# The W117 edge and its neighbours: a minibinder against EgtD

One tryptophan, the only one in the target chain, stands out at this site. It lies on a strand just before a polar loop, offering a broad aromatic surface beside an acidic residue. The target is the histidine-specific methyltransferase EgtD from the PVC group, an enzyme family known for methylating histidine on the route to ergothioneine. The binder is a 73-residue minibinder. Its structures and binding effects alike are calculated, not measured.

Target sequence: MLIGIDLQKDVSVIEAAYNDGEGVTAAFNLNMLARINRELDGNFNLNRFEHQANYNDIEHRIEITIQSLQEQTVQVGDHAIEFAAGEEILTEYSHKYTIEGFAEFAETYGFSLHHHWTDSQNYFGVLHLVVEGATS

Starting binder sequence: QSREELIYEIGELFLDAMENDDSKAVDLARKKKKELRKLAVEKNLDLDSFRVVRVKVKYDGKPIVVIFNLNAI

The two are predicted to dock like this:
């Protein structure tokens, strides 16, 4: 099997990728609120929320939240949800790997790393994993 | 270009990296992955459904499974 993984890199590079100038990551994150509005009869006003992405250098992961910009109440179906100004909703963690660290992790599940390839900046890796004890 | 076409193209680029020992295919796969994210936002698609993408690409007459996380960068 071939698996793509995101590699560890400078904190500033990671945070810039999750806070891109085109706002694609912010839109991707905030889409959770739009989905709640559509699917669960929510009334989130997305203009009153902001994408946040901060790297946790202890856990080696980006921590992605949606921050309420003001005190507000949102209805979701029959439920009223109150938000304080600055209150954050955790939406995602995304772990960043080393090739060696991922290979050790995969080995605990019975996979051997046979080969890998990275992009020119070493930000992304493609790993060829094979069931341990199998060849080719 | 459809979502399914982009997913298959990313899978083919992973396979190209393996078959040709070509890190340039990884550069292209990363760019296509970003394009797929942009499409998902434009289509207002469910993020949880696209968090882990799995595709089978044809390799020497048999499938190889390609896996990547759409939310990871």
């Amino acid at each position: 099997m071939l698996i793509g993984i995101d590699l560890q890199k400078d904190v500033s590079v990671i945070e810039a990728a999750y806070n891109d100038g085109e706002g694609v990551t912010a839109a991707f994150n905030l889409n959770m609120l739009a989905r709640i509005n559509r699917e669960l009869d929510g009334n989130f006003n997305l203009n009153r929320f902001e994408h946040q992405a901060n790297y946790n250098d202890i856990e080696h992961r980006i921590e992605i939240t949606i921050q309420s910009l003001q005190e507000q109440t949102v209805q979701v179906g029959d439920h009223a949800i109150e938000f304080a100004a600055g209150e954050e909703i955790l939406t995602e963690y995304s772990h960043k790997y080393t090739i060696e660290g991922f290979a050790e992790f995969a080995e605990t599940y019975g996979f051997s790393l046979h080969h890998h390839w990275t992009d020119s900046q070493n930000y992304f890796g493609v790993l060829h994993l094979v069931v341990e004890g199998a060849t080719s | 270009q459809s979502r399914e076409e982009l997913i298959y193209e990313i899978g083919e680029l992973f396979l190209d990296a393996m078959e040709n020992d070509d890190s340039k295919a990884v550069d292209l796969a990363r760019k296509k992955k970003k394009e797929l994210r942009k499409l998902a936002v434009e289509k207002n698609l469910d993020l949880d459904s696209f968090r882990v993408v799995r595709v089978k690409v044809k390799y020497d007459g048999k499938p190889i499974v390609v896996i990547f996380n759409l939310n990871a960068i």

The tryptophan is target W117, and the acidic neighbour is D119. Binder helix 1 brings F14, A17 and M18 to this side of the site, while helix 2 runs from V26, near W117, to V41, near target F28. Binder strand 2 pairs with the target's first strand around L2. Each candidate below is compared with the incumbent, the best design so far.

## The F28 surface and the W117 edge

Candidate L47P underperforms the incumbent by a wide margin in silico, and the starting design stays in place. Binder L47 sits in a loop and rests against target F28. With proline there, the calculation finds no dependable placement for the binder. A likely reason is that proline's rigid ring suits this loop poorly.

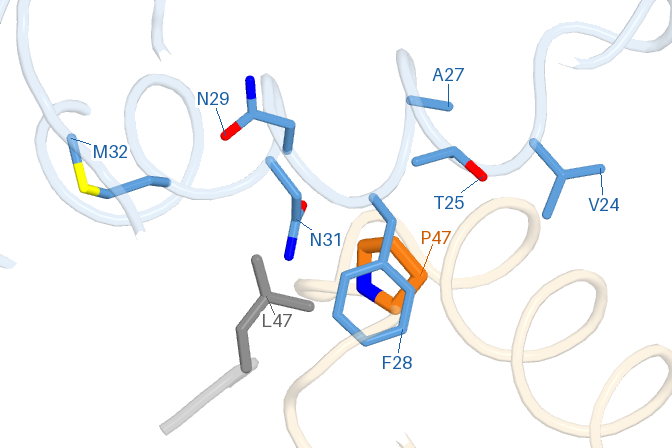
Close-up of L47P laid onto the earlier design's pose, with the old side chain gray, the new one orange and target residues including V24, T25 and F28 blue. Throughout, dashed lines are the polar contacts of just the one model drawn; some don't hold up in repeat predictions, and the text doesn't count them.

Candidate V26S + D27L + V66M is strongly disfavored by the calculation, so nothing carries forward. On helix 2, V26 contacts target W117, T118, D119 and V126, while D27 hydrogen-bonds to S120 despite lying near the like-charged D119. On strand 2, V66 contacts L2. The variant has no reliable pose. Serine offers less hydrophobic surface than valine, which may contribute, but the three replacements cannot be separated.

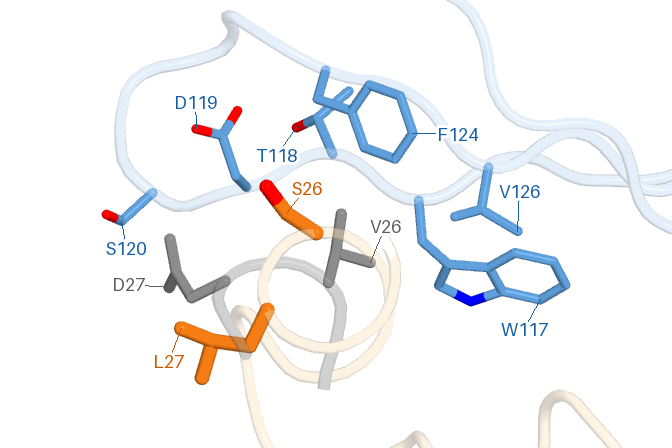
Close-up of V26S and D27L laid onto the earlier design's pose, with target W117, D119, S120 and V126 among the residues drawn.

Candidate L15Y + A17V + N71Y sees its predicted affinity fall, and the incumbent remains. On helix 1, residue 15 only grazes target L2 before and after. V17 still touches W117 but loses the backbone hydrogen bond that A17 makes to it. In the loop near the C-terminus, Y71 keeps contact with F28 and E92, trading N71's hydrogen bond to E92 for a backbone one to Y18. Added bulk is a plausible cost, though the group hides which replacement matters.

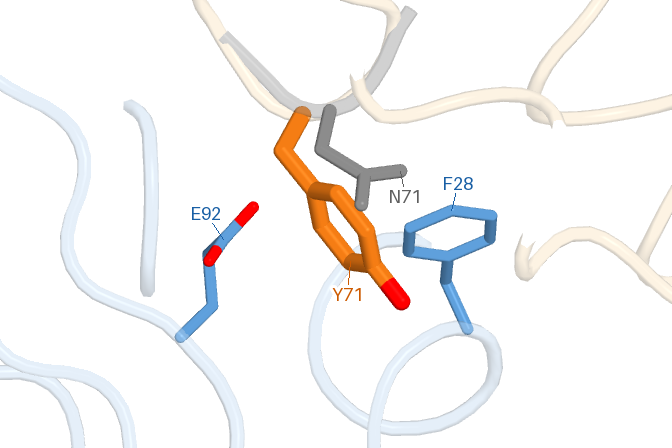
Close-up of N71Y, with target F28 and E92 drawn.

Candidate A17G underperforms by a large margin in silico and is not kept. The incumbent's A17 both touches target W117 and hydrogen-bonds to it through its backbone; the glycine variant has no trustworthy pose. Glycine removes the small methyl group that meets the tryptophan, which may be part of the loss.

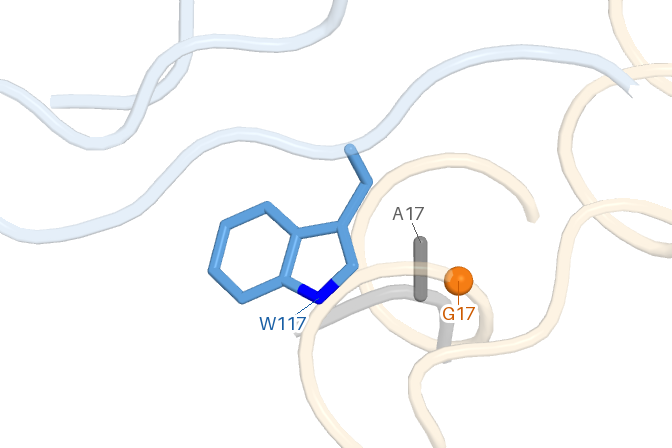
Close-up of A17G, with target W117 drawn.

For candidate V26T + V65Y + A72H, predicted affinity falls steeply, and the incumbent holds. T26 keeps target T118 and D119 but loses W117 and V126, perhaps because threonine is more polar than valine. Y65, on strand 2, preserves the backbone pairing with L2, and H72, in the C-terminal loop, still meets D6. Elsewhere, binder V41, D46 and L70 lose packing against A27, R35 and F28 respectively. No single replacement can be blamed.

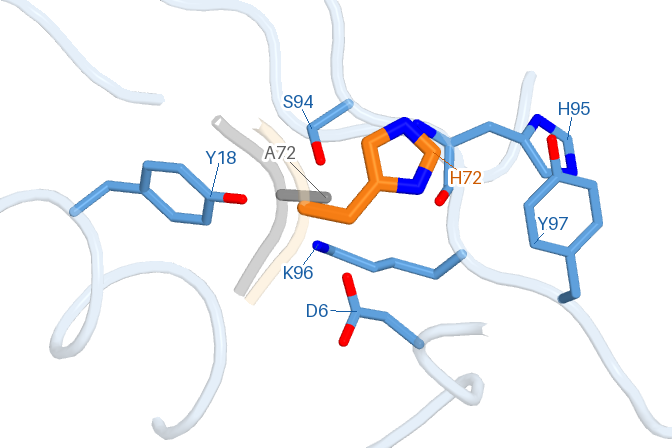
Close-up of A72H, with target D6, Y18, S94 and K96 among the residues drawn.

Candidate A17D is heavily disfavored by the calculation, leaving the incumbent unchanged. This is again the helix 1 position facing target W117, and again the model settles on no convincing pose. Aspartate puts a negative charge where a small nonpolar group met an aromatic ring, a probable mismatch.

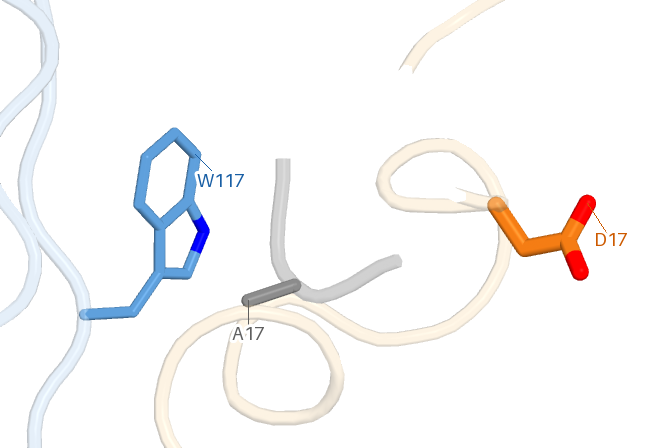
Close-up of A17D laid onto the earlier design's pose, with target W117 drawn.

## The first strand and the T25 helix

Candidate V66L underperforms the incumbent in silico, clearly though not drastically, and is set aside. On strand 2, L66 still packs against target L2, as V66 does. The losses lie elsewhere: binder D27 no longer packs against S120, nor L70 against F28. Leucine's extra size may disturb the fit, but the local contact alone does not explain the result.

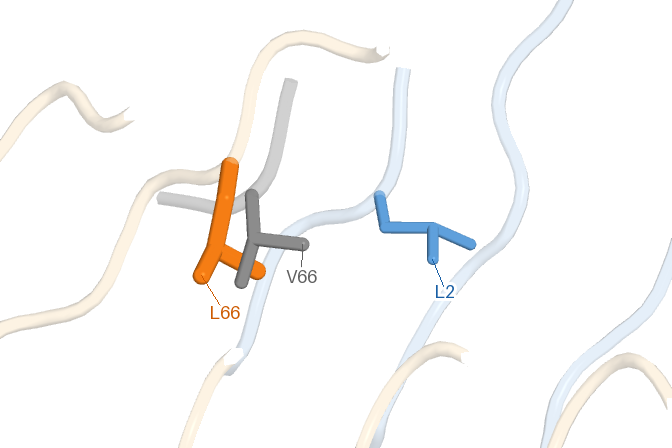
Close-up of V66L, with target L2 drawn.

Candidate R37F outperforms the incumbent by a wide margin in silico and becomes the new incumbent. On helix 2, R37 hydrogen-bonds to target T25 and lies against F28; F37 packs against T25 instead. Nearby, binder V41 trades A27 for V24. Farther off, V26 gains F124 and R30 gains a hydrogen bond to Q121, while L70 and N71 lose F28. An aromatic group probably suits this partly hydrophobic surface better than a charged one, although these mixed contact changes do not fully account for so large a gain.

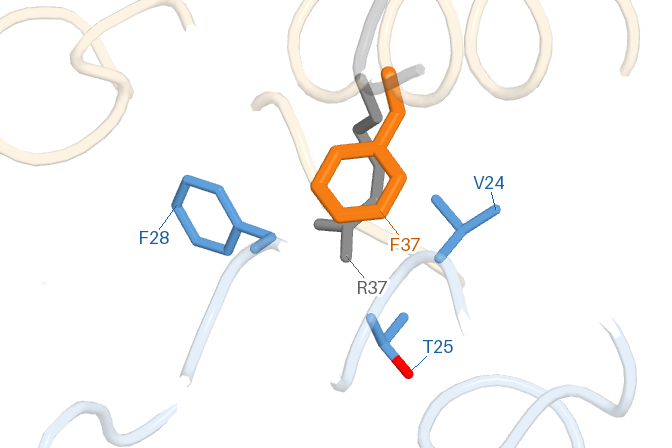
Close-up of R37F, with target V24, T25 and F28 drawn.

Candidate L15A + F37E + V41E suffers a large drop in predicted affinity, so the design carrying F37 remains the incumbent. E37 holds no steady contact with the target, and E41 merely brushes V24 where V41 packs against V24 and F28. Residue 15 grazes L2 either way. Binder V26 and R30 also lose F124. Charged glutamates are likely poor substitutes for hydrophobic groups here, but the three effects are not isolated.

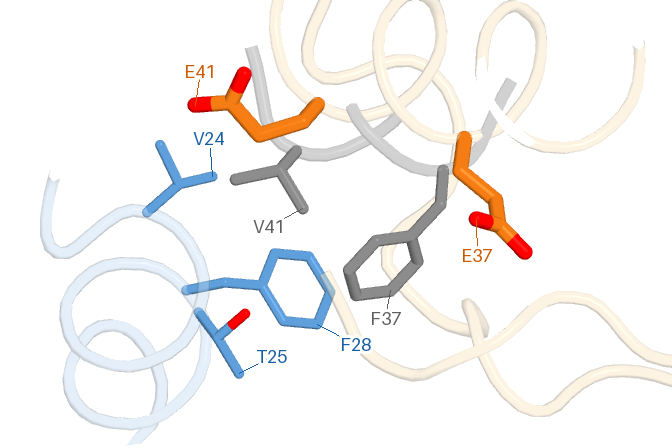
Close-up of V41E and F37E, with target V24, T25 and F28 drawn.

## Around T118 and R35

Candidate S23N performs about on a par with the incumbent in silico, which is retained. S23, on helix 2, just reaches target T118 and D119. N23's side chain adds a hydrogen bond to the backbone of T118. The likely reason for so little benefit is that polar groups must give up water to make such a bond.

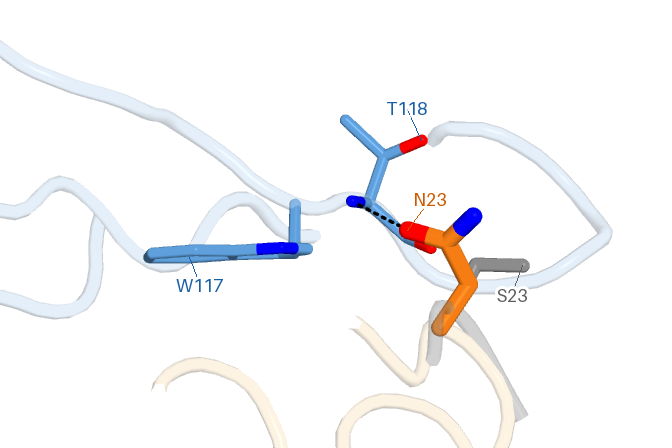
Close-up of S23N, with target W117 and T118 drawn.

Candidate M18Y + K33Q + D46T is strongly disfavored by the calculation, and the incumbent stays. Y18, on helix 1, keeps M18's contacts with target L2, W117 and H128. On helix 2, Q33 loses K33's salt bridge with D6 and most of its contact with F124. In a loop, T46 replaces D46's salt bridge to R35 with a hydrogen bond. Binder R30 also loses its polar links to D119 and Q121, while N71 gains hydrogen bonds to Y18 and E92. Lost charge pairing is a reasonable suspect, but the group does not show whose loss counts most.

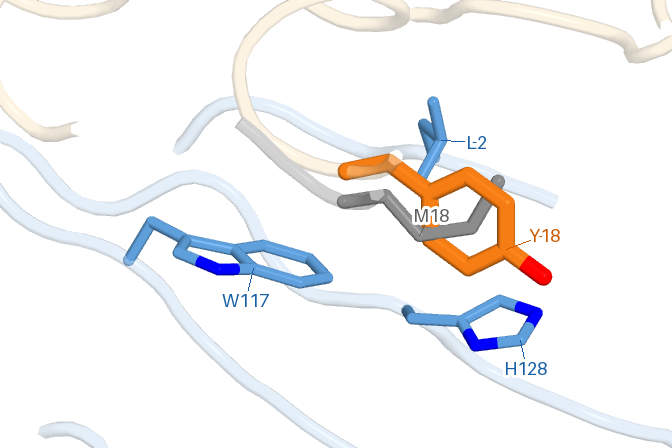
Close-up of M18Y, with target L2, W117 and H128 drawn.

Candidate D46N leaves predicted affinity essentially unchanged, and the incumbent is kept. N46 still packs against target R35 and hydrogen-bonds to it, but gives up the salt bridge. The retained polar contact may compensate for the missing charge.

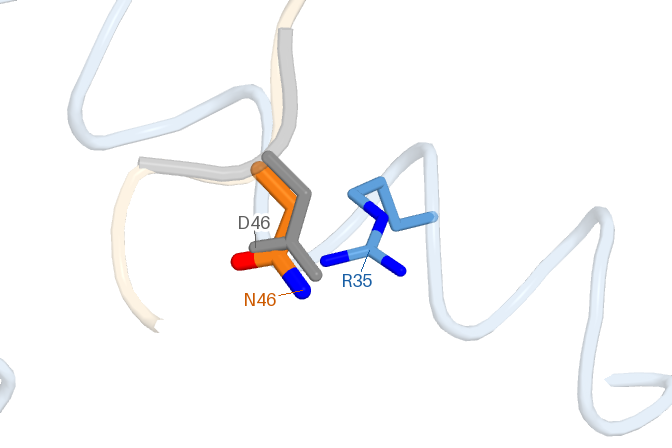
Close-up of D46N, with target R35 drawn.

## The strand beside G4 and E92

Candidate F68L underperforms by a wide margin in silico and does not replace the incumbent. F68, on strand 2, only skims target G4, and L68 only skims F124. Binder I73 also loses a backbone hydrogen bond to Y18. These small changes do not explain the size of the drop; the aromatic ring may matter more inside the binder than at the interface.

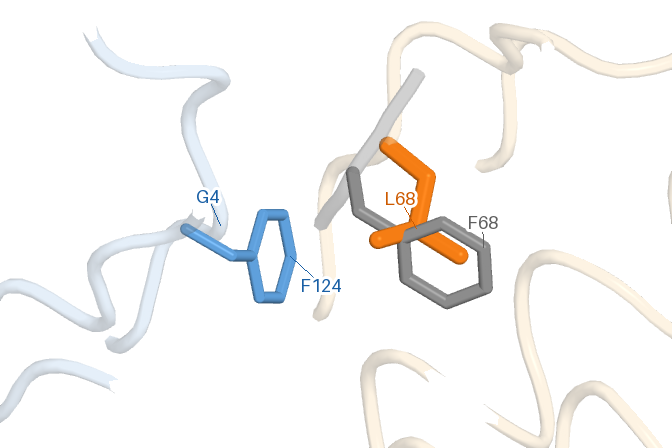
Close-up of F68L, with target G4 and F124 drawn.

Candidate N69K is rated about even with the incumbent by the calculation, so the incumbent continues. At the end of strand 2, N69 slightly touches target G4, whereas K69 forms a salt bridge with E92. Binder I67 also gains packing against I3. Opposite charges make the new pairing sensible, yet the contacts do not show why it brings no predicted benefit.

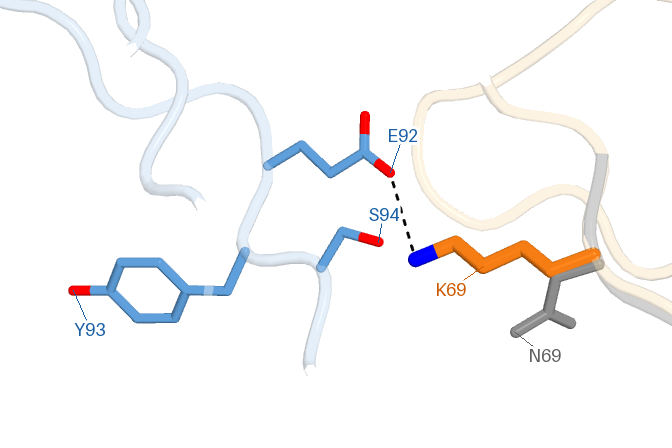
Close-up of N69K, with target E92, Y93 and S94 drawn.

## The D119 loop and the C-terminal loop

Candidate V26H + R30Y + F68N falls far behind the incumbent in predicted affinity and is dropped. In the incumbent, V26 packs against target W117, T118, D119, F124 and V126, while R30 pairs with D119, hydrogen-bonds to Q121 and lies against Y123 and F124. The variant yields no dependable pose. Losing arginine's positive charge opposite D119 may hurt, but all three replacements remain possible causes.

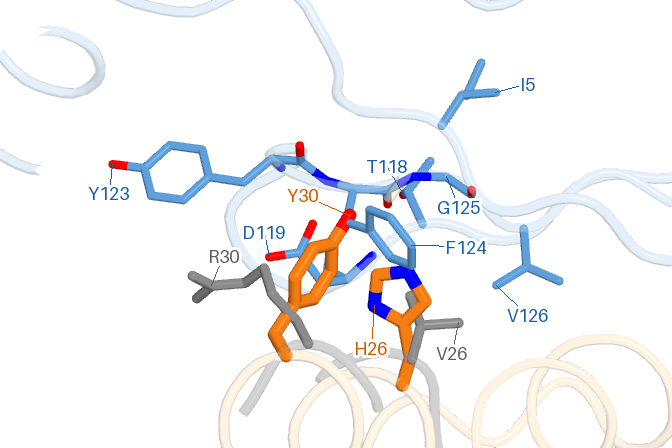
Close-up of V26H and R30Y laid onto the earlier design's pose, with target D119, Y123, F124 and V126 among the residues drawn.

Candidate V26R is disfavored by a large margin in the calculation, and the incumbent is unchanged. Here the helix 2 position is tested alone, and the model again finds no reliable arrangement. A long, charged side chain probably fits badly beside W117, F124 and V126, even with D119 close by.

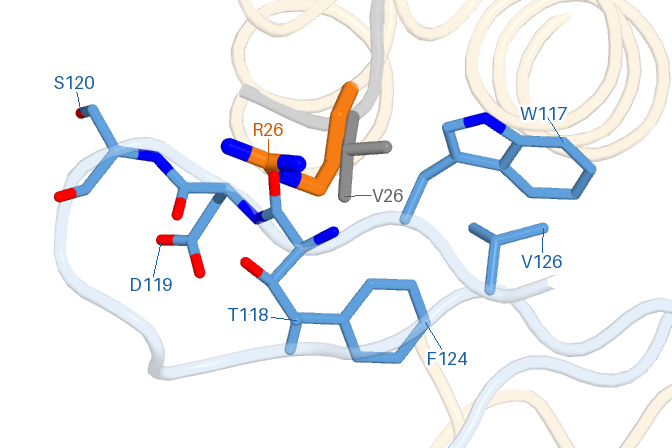
Close-up of V26R laid onto the earlier design's pose, with target W117, D119, F124 and V126 among the residues drawn.

Candidate D27N greatly underperforms the incumbent in silico and is not adopted. D27 lies near like-charged target D119 but hydrogen-bonds to both the side chain and the backbone of S120. Asparagine is similar in size and removes the negative charge, yet the variant has no credible pose. The contacts offer no clear reason.

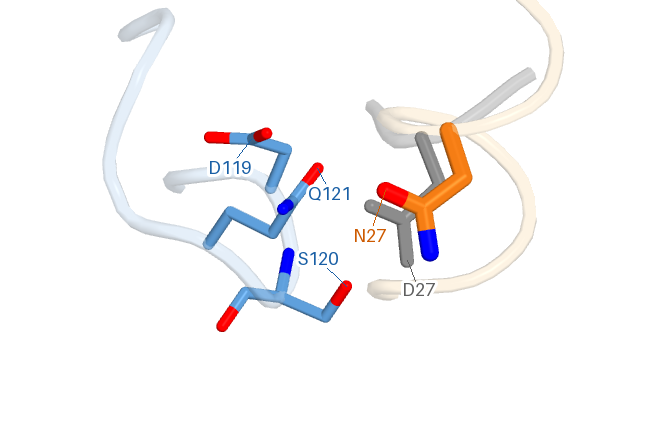
Close-up of D27N laid onto the earlier design's pose, with target D119, S120 and Q121 drawn.

Candidate D27L + V65T + A72P outperforms the incumbent in silico by a plain margin and takes its place. L27 packs against target D119 but gives up the hydrogen bonds to S120. T65 keeps the backbone pairing with L2, and P72 keeps A72's packing against A17 and Y18. Elsewhere, binder F14 gains I3 and L45 gains N31, while A17 loses packing against W117 and D46 loses its salt bridge to R35. Removing the like charge near D119 may help, but D27N does that too and fails, so this cannot be the whole story. Credit belongs to the group.

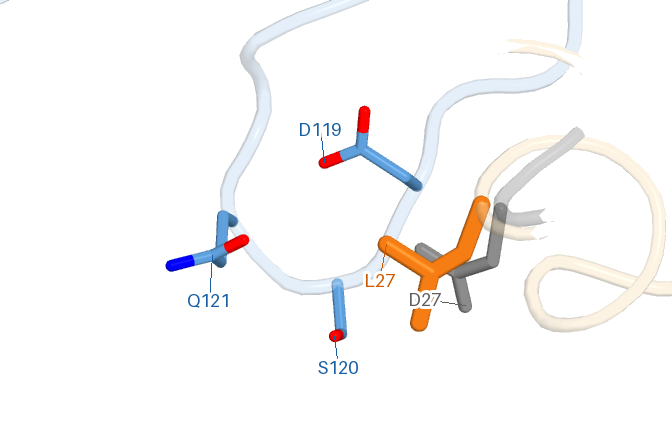
Close-up of D27L, with target D119, S120 and Q121 drawn.

## The overall best design

The last incumbent is the overall best. It carries R37F, D27L, V65T and A72P, and its predicted affinity is far above that of the starting design.

Final binder sequence: QSREELIYEIGELFLDAMENDDSKAVLLARKKKKELFKLAVEKNLDLDSFRVVRVKVKYDGKPITVIFNLNPI

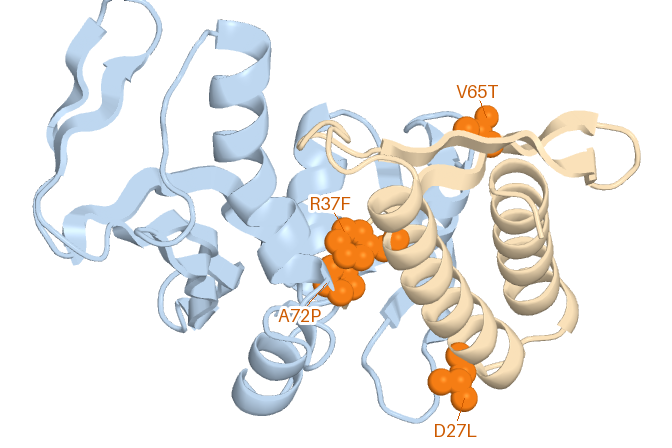
The whole final complex, with the target pale blue, the binder pale orange and the side chains that differ from the start shown as orange spheres.

## What this target wants from a binder

Around target W117, the predictions favor compact, nonpolar groups. Binder position 26 is best left as valine: arginine fails there alone, and serine, threonine and histidine appear only in losing groups. Position 17 favors alanine, since glycine and aspartate each fail alone and valine sits in a weaker group. F14 and M18 supply further hydrophobic contact, though F14 is never varied and M18 is changed only within a group.

Near target T25 and F28, phenylalanine at position 37 is the clearest predicted gain, because it is tested alone. Leucine at 47 is preferred to proline. Valine at 41 looks suitable, and glutamate at 37 or 41 looks unwise, though those glutamates are tested only together.

Along target L2, valine at 66 is favored over leucine, while the backbone pairing from 65 and 67 extends the contact. Phenylalanine at 68 is worth keeping despite its slight contact with the target.

Positive charges at 30 and 33 match target D119 and D6, and R51 matches E92. This is sensible chemistry, but R51 is untested and the other two are changed only in groups. Positions 23, 46 and 69 tolerate the single polar or charged replacements tried, without predicted benefit.

Position 27 calls for caution. Asparagine fails alone, while leucine appears in one losing group and one winning group. Threonine at 65 and proline at 72 are supported only as partners of that winning leucine. Overall, the predictions favor hydrophobic contact at W117 and F28, positive charge facing the acidic residues, and no charged side chains at positions 17 or 26.